# Side-chain replacements in a minibinder against a Bacillus phage protein

The binder covered a largely helical surface of a Bacillus phage protein, where a hydrophobic patch lay beside acidic side chains. All structures and effects reported here came from computational prediction rather than measurement.

Target sequence: MSEIKKPVITKEQAELFEKLREVYTDEELVARYIDNELALFDLGFTDFLAALINGYEVEKTPEEKVREYYEESQKRRRERRDAGDIEGMRYNSGKTDGVRTALNILGIKIEGVNA

Starting binder, 70 residues: VAKPKPGFYPPDEVIARLERLAAQPLSTGELLIILLNALIEGDSEDPEVVDRVKRVVRRAIARRARARRQ

Computed backbone of the complex, before any changes:
Amino acid sequence: MSEIKKPVITKEQAELFEKLREVYTDEELVARYIDNELALFDLGFTDFLAALINGYEVEKTPEEKVREYYEESQKRRRERRDAGDIEGMRYNSGKTDGVRTALNILGIKIEGVNA
Amino acid sequence: VAKPKPGFYPPDEVIARLERLAAQPLSTGELLIILLNALIEGDSEDPEVVDRVKRVVRRAIARRARARRQ
Repeated sequence: MSEIKKPVITKEQAELFEKLREVYTDEELVARYIDNELALFDLGFTDFLAALINGYEVEKTPEEKVREYYEESQKRRRERRDAGDIEGMRYNSGKTDGVRTALNILGIKIEGVNA
Repeated sequence: VAKPKPGFYPPDEVIARLERLAAQPLSTGELLIILLNALIEGDSEDPEVVDRVKRVVRRAIARRARARRQ
């Protein structure tokens, strides 16, 4: 009822969305969407309208998701260490070591993780 | 499951209500909000519902454009 959920859209969709909003009013954008002039958007009508009304969030890239996982595991490792929980500390160390190892095997470099 | 899900209404009722509301002198923001609500209430994953909503909106936008020229 009260709040319509913000859609999660890709970075490419967000960039196009903001570019078009510099040129067209909201009504013009809706009319163009309905007339299929925005086909490159690849966004459903409901998500398109929600983005216009409430704004949107940008989908995290796989690289960003991996970096966040690593950072959270490092944070948890430090928290367990400071609490004297050696098992918890080692568990989280295993997660960070595993991520770095997998990326190295795949030849993928992520700044802040293994680069 | 035979029971209707909460928050969904029959499409004909949703569209009829949308048509009545969209005929009123609304701001652009008000029009967009009633459109979004109609899609959510009428099952926005049903292509027929989406297409019917689009047609109502196109007519409403055309009426508003004609009114601005007068």

Helix 2 of the binder laid L32, I33, L36 and L39 across a patch that included target F45, L49 and I53. Helix 3 covered target V30, I34 and F45, and its arginines formed salt bridges with target E27 and D35. Each candidate was made from the best design so far and compared with it.

## R64K

With R64K, the candidate ranked far worse than the start. In helix 3, R64 had lain against target E27 and formed a salt bridge with it. Lysine kept the charge, yet no reliable binding arrangement was predicted, suggesting that arginine's longer reach or broader hydrogen-bonding group mattered.

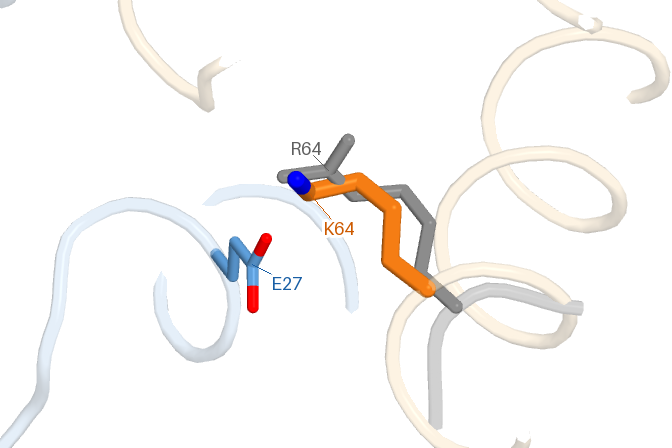
R64K beside target E27, with the old side chain in gray, the new one in orange and the target in blue. The close-ups each come from a single predicted structure, whose polar contacts are dashed; only those that persist from model to model count as bonds in the text.

## I33L and R58I

The pair I33L and R58I ranked far worse. Binder I33 had touched target I53 from helix 2, while R58 in helix 3 had paired with target D35. Isoleucine could not supply that salt bridge, a plausible cost, but the binder's placement became uncertain and neither replacement was isolated.

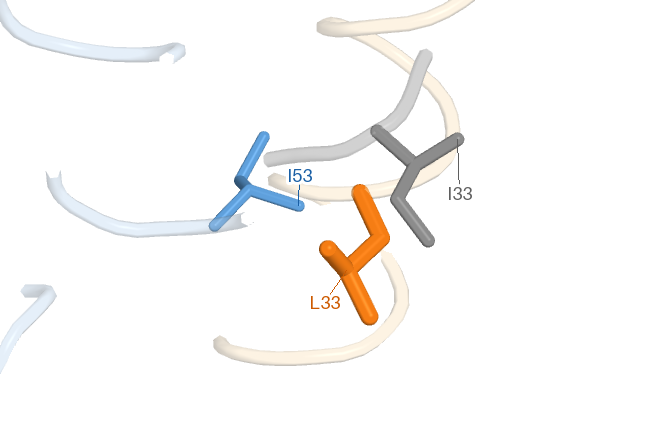
I33L near target I53, with the candidate laid onto the earlier pose.

## T28H and I61H

Combining T28H with I61H also ranked far worse, leaving no dependable complex. T28 in helix 2 had hydrogen-bonded to target E27, and I61 in helix 3 had rested on target V30 and A31. A polar ring may have fitted poorly at either site.

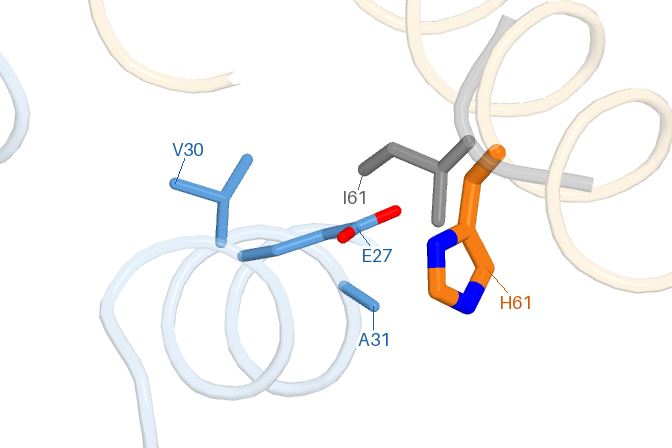
I61H with target E27, V30 and A31.

## I33M and R64N

The candidate carrying I33M and R64N ranked far worse and could not be placed reliably. Flexible methionine replaced a branched side chain against target I53, while short, neutral asparagine gave up the salt bridge to target E27. Either could have contributed, and the start remained the best design so far.

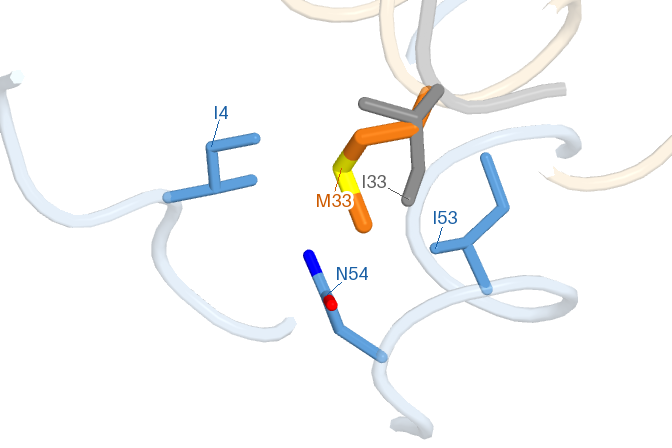
I33M with target I4, I53 and N54.

## G29R and V50Y

Together, G29R and V50Y ranked better, and both were carried forward. G29 in helix 2 had made no consistent contact, whereas arginine lay against target I53 and hydrogen-bonded to its backbone and to target N54. In helix 3, tyrosine touched target F45 as valine had.

Elsewhere, binder L35 gained contact with target L49, and R58 with target A31 and I34, while S44 left target T46 and I61 left target A31. The new hydrogen bonds offered a likely explanation, although the two replacements were not separated here.

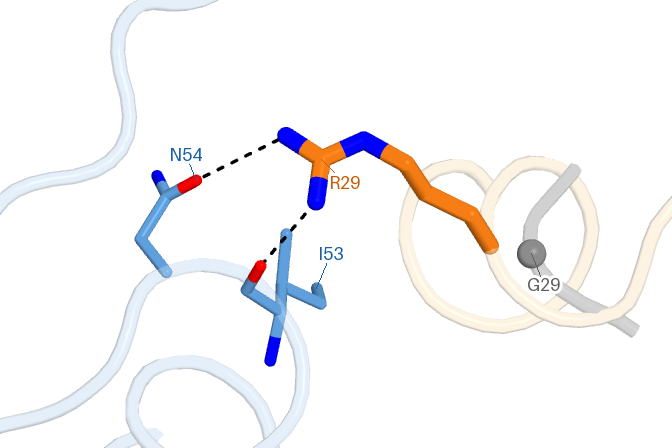
G29R with target I53 and N54.

## K54F and I61R

K54F with I61R ranked far worse than the new best design so far, and its binding geometry was unresolved. In helix 3, K54 had leaned on target I34 and F45, and I61 on target E27 and V30. A rigid ring may have fitted less well than lysine's flexible chain, or arginine may have disturbed the nonpolar contact with V30.

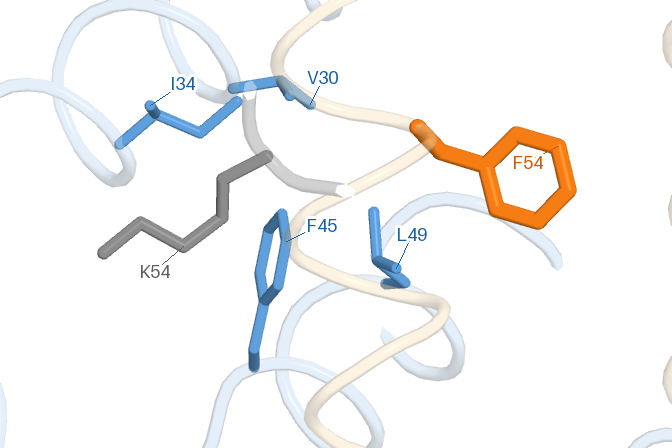
K54F laid onto the earlier pose, with target V30, I34, F45 and L49.

## T28R and R58E

Introducing T28R and R58E gave a candidate that ranked far worse, with no trustworthy placement. R58 had covered target A31 and I34 and paired with D35, which glutamate would be expected to repel. The binder also exchanged the compact threonine bonded to target E27 for a much longer side chain.

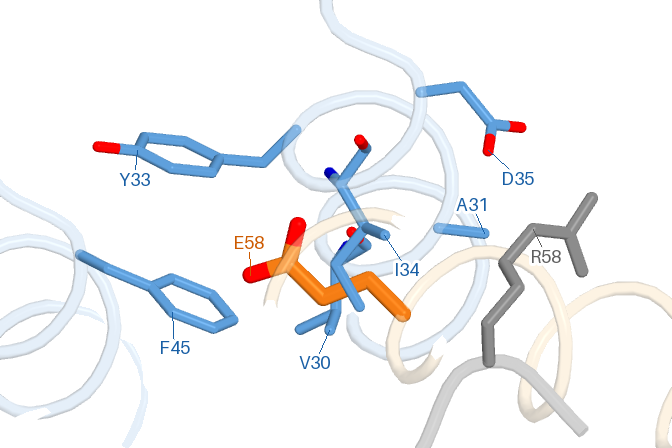
R58E laid onto the earlier pose, with target V30, A31, Y33, I34, D35 and F45.

## S44H, K54F and I61H

The combination of S44H, K54F and I61H ranked far worse and yielded no convincing complex. Binder loop residue S44 had lacked a regular partner in the best design so far. Disturbed packing of helix 3 against target V30, I34 and F45 therefore seemed the likelier cause.

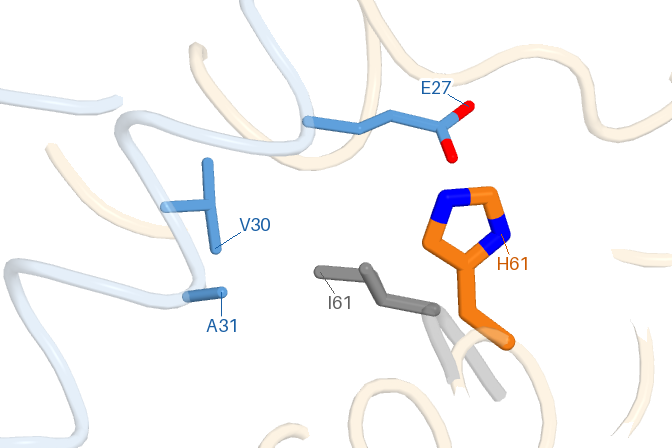
I61H laid onto the earlier pose, with target E27, V30 and A31.

## L32F, L39D and R64L

With L32F, L39D and R64L, the candidate ranked far worse, and its position on the target was uncertain. Binder L32 had contacted target L52 and I53, L39 had contacted target F45 and T46, and R64 had paired with target E27. Added bulk, a charge on the hydrophobic patch and a missing salt bridge were all possible causes.

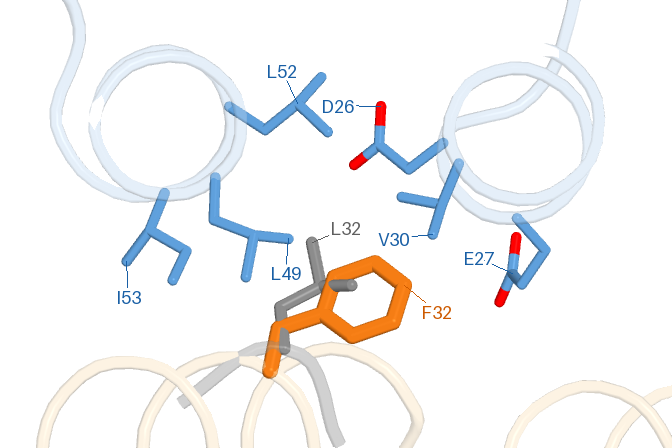
L32F among target D26, E27, V30, L49, L52 and I53.

## Y50F and K54R

Y50F plus K54R ranked far worse. Both binder positions had touched target F45, and K54 had also reached target I34. The replacements preserved the aromatic ring and the positive charge, so the earlier contacts did not explain why a reliable complex no longer emerged.

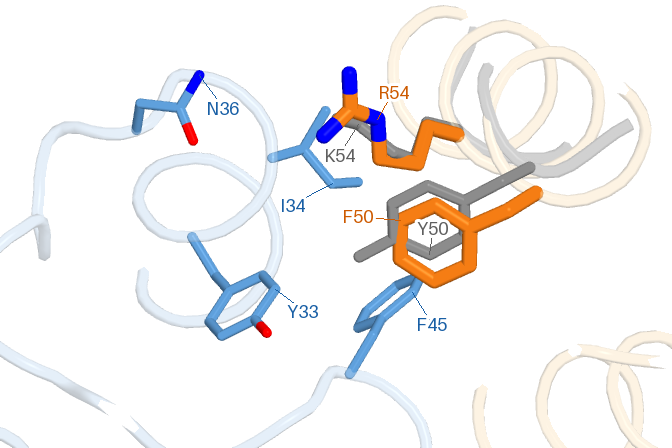
K54R and Y50F with target Y33, I34, N36 and F45.

## R29Q

On its own, R29Q ranked far worse, leaving the binder without a well-defined position. Glutamine can donate hydrogen bonds, but it is shorter than arginine and uncharged, and may have been unable to engage both target N54 and the I53 backbone. This result supported a role for R29 in the earlier gain.

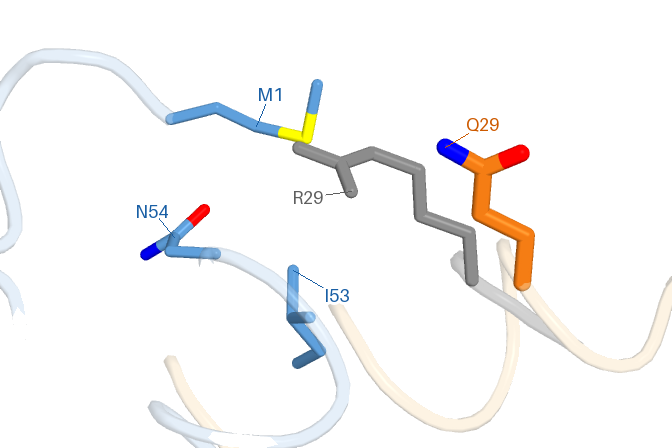
R29Q with target M1, I53 and N54.

## V57A

The V57A candidate ranked better and became the best design so far. Valine in helix 3 had sat against target I34, which alanine only grazed. Binder L35 also lost contact with target L49, and R58 with target A31 and I34. These losses did not explain the gain, although a smaller side chain may have eased crowding.

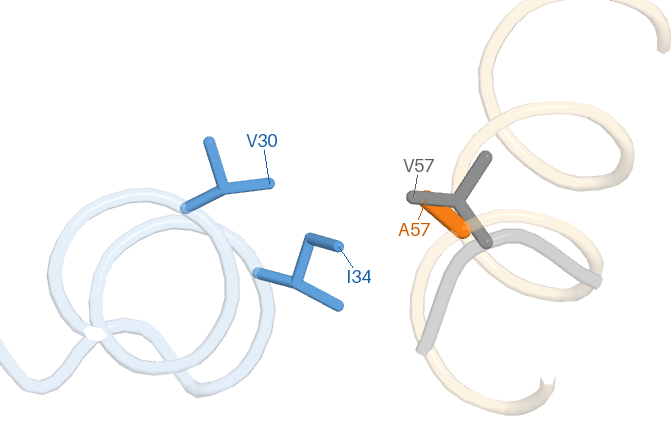
V57A with target V30 and I34.

## T28H and R29M

Pairing T28H with R29M ranked far worse and produced no dependable arrangement. These helix 2 neighbours had hydrogen-bonded to the target, T28 to E27 and R29 to N54 and the I53 backbone. Methionine's side chain could not donate such bonds, which probably contributed.

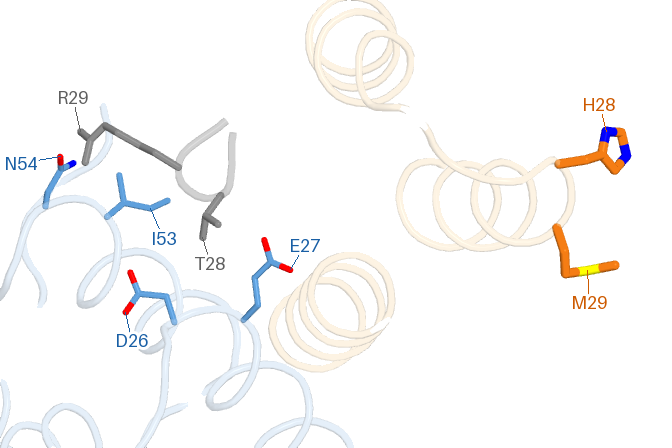
T28H and R29M laid onto the earlier pose, with target D26, E27, I53 and N54.

## K3L, T28R and L36F

The candidate with K3L, T28R and L36F ranked far worse and was modelled in a different pose. Binder L36 had nestled among target I4, T46, L49, A50 and I53, but F36 lay on target K65 and V66. R28 formed a salt bridge with target E63, touched I108 and hydrogen-bonded to the K109 backbone. In a binder loop, K3 had only brushed target M1, and leucine found no lasting partner. The move could not be assigned to any one replacement.

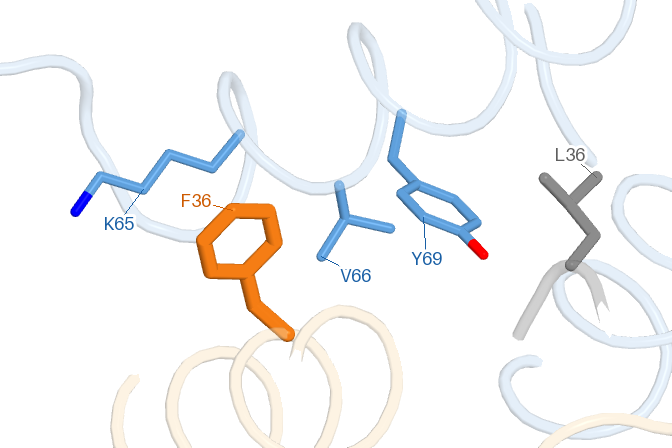
L36F with target K65, V66 and Y69, the old binder laid onto the new pose.

## L36Y, S44P and Y50V

L36Y, S44P and Y50V together ranked better and were kept. Y36 retained leucine's contacts with target I4, T46, L49, A50 and I53, P44 restored the loop's contact with target T46, and V50 still touched target F45. Binder K54 gained target Y33 and R58 regained target A31 and I34, while R29 stopped packing against target I53 but kept its hydrogen bonds. Fuller coverage by tyrosine or a loop stiffened by proline may have helped, though neither was tested alone.

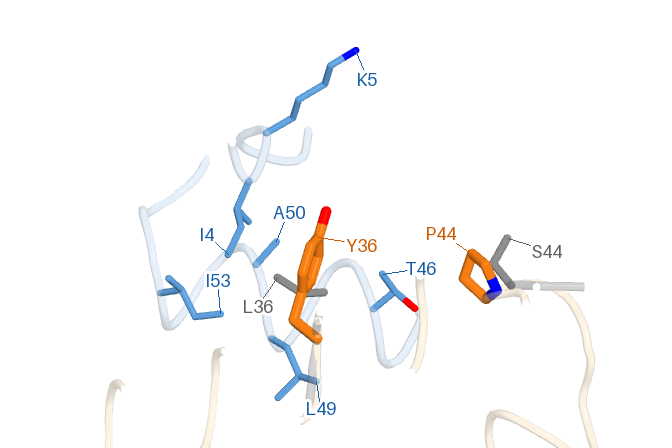
L36Y and S44P with target I4, K5, T46, L49, A50 and I53.

## P44Q, K54Y and R58I

Adding P44Q, K54Y and R58I ranked far worse, with no reliable placement. The candidate lost the proline against target T46, put a ring where lysine had met target Y33, I34 and F45, and removed the charge paired with target D35. Any of these could have accounted for the decline.

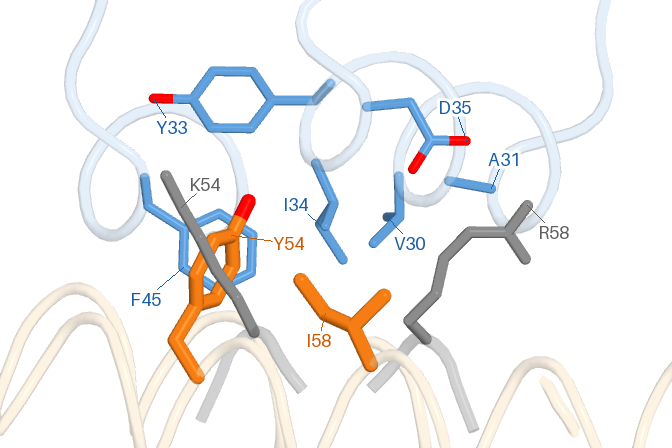
R58I and K54Y laid onto the earlier pose, with target V30, A31, Y33, I34, D35 and F45.

## The design with G29R, L36Y, S44P and V57A

The best design overall carried G29R, L36Y, S44P and V57A, with position 50 back at valine. It ranked far better than the start, and its interface was predicted with confidence.

Final sequence: VAKPKPGFYPPDEVIARLERLAAQPLSTRELLIILYNALIEGDPEDPEVVDRVKRVARRAIARRARARRQ

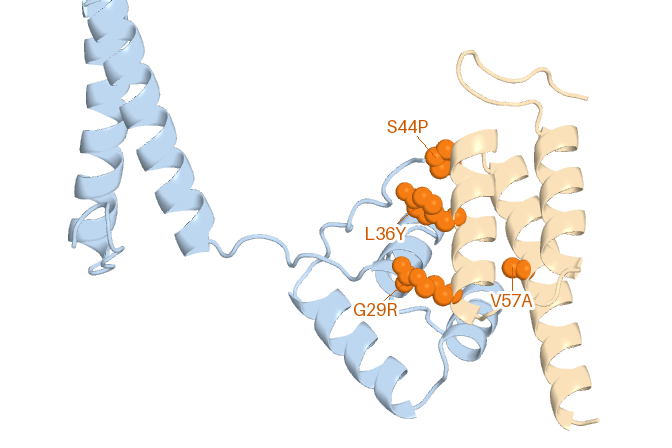
The whole final complex, with the target in pale blue, the binder in pale orange and side chains that differ from the start as orange spheres.

## What the predictions favored

The predictions favored hydrophobic and aromatic side chains over the target patch from F45 to I53, supplied by binder L32, I33, Y36, L39, P44 and V50. Along helix 3, they favored flexible K54 against target Y33, I34 and F45, small alanine at 57, and nonpolar I61 against target V30. Position 50 accommodated valine or tyrosine.

Around this core, the preferred design used T28, R64 and R68 to meet target E27, R58 to meet target D35, and R29 to bond with target N54 and the I53 backbone. Single replacements gave the clearest evidence: arginine over glutamine at 29, alanine over valine at 57, and arginine over lysine at 64.

The predictions disfavored candidates with bulky residues at 28, rings at 54, polar residues at 61, an acid at 39, or no arginine at 58. Those replacements always came with others, so the case for avoiding each one remained tentative.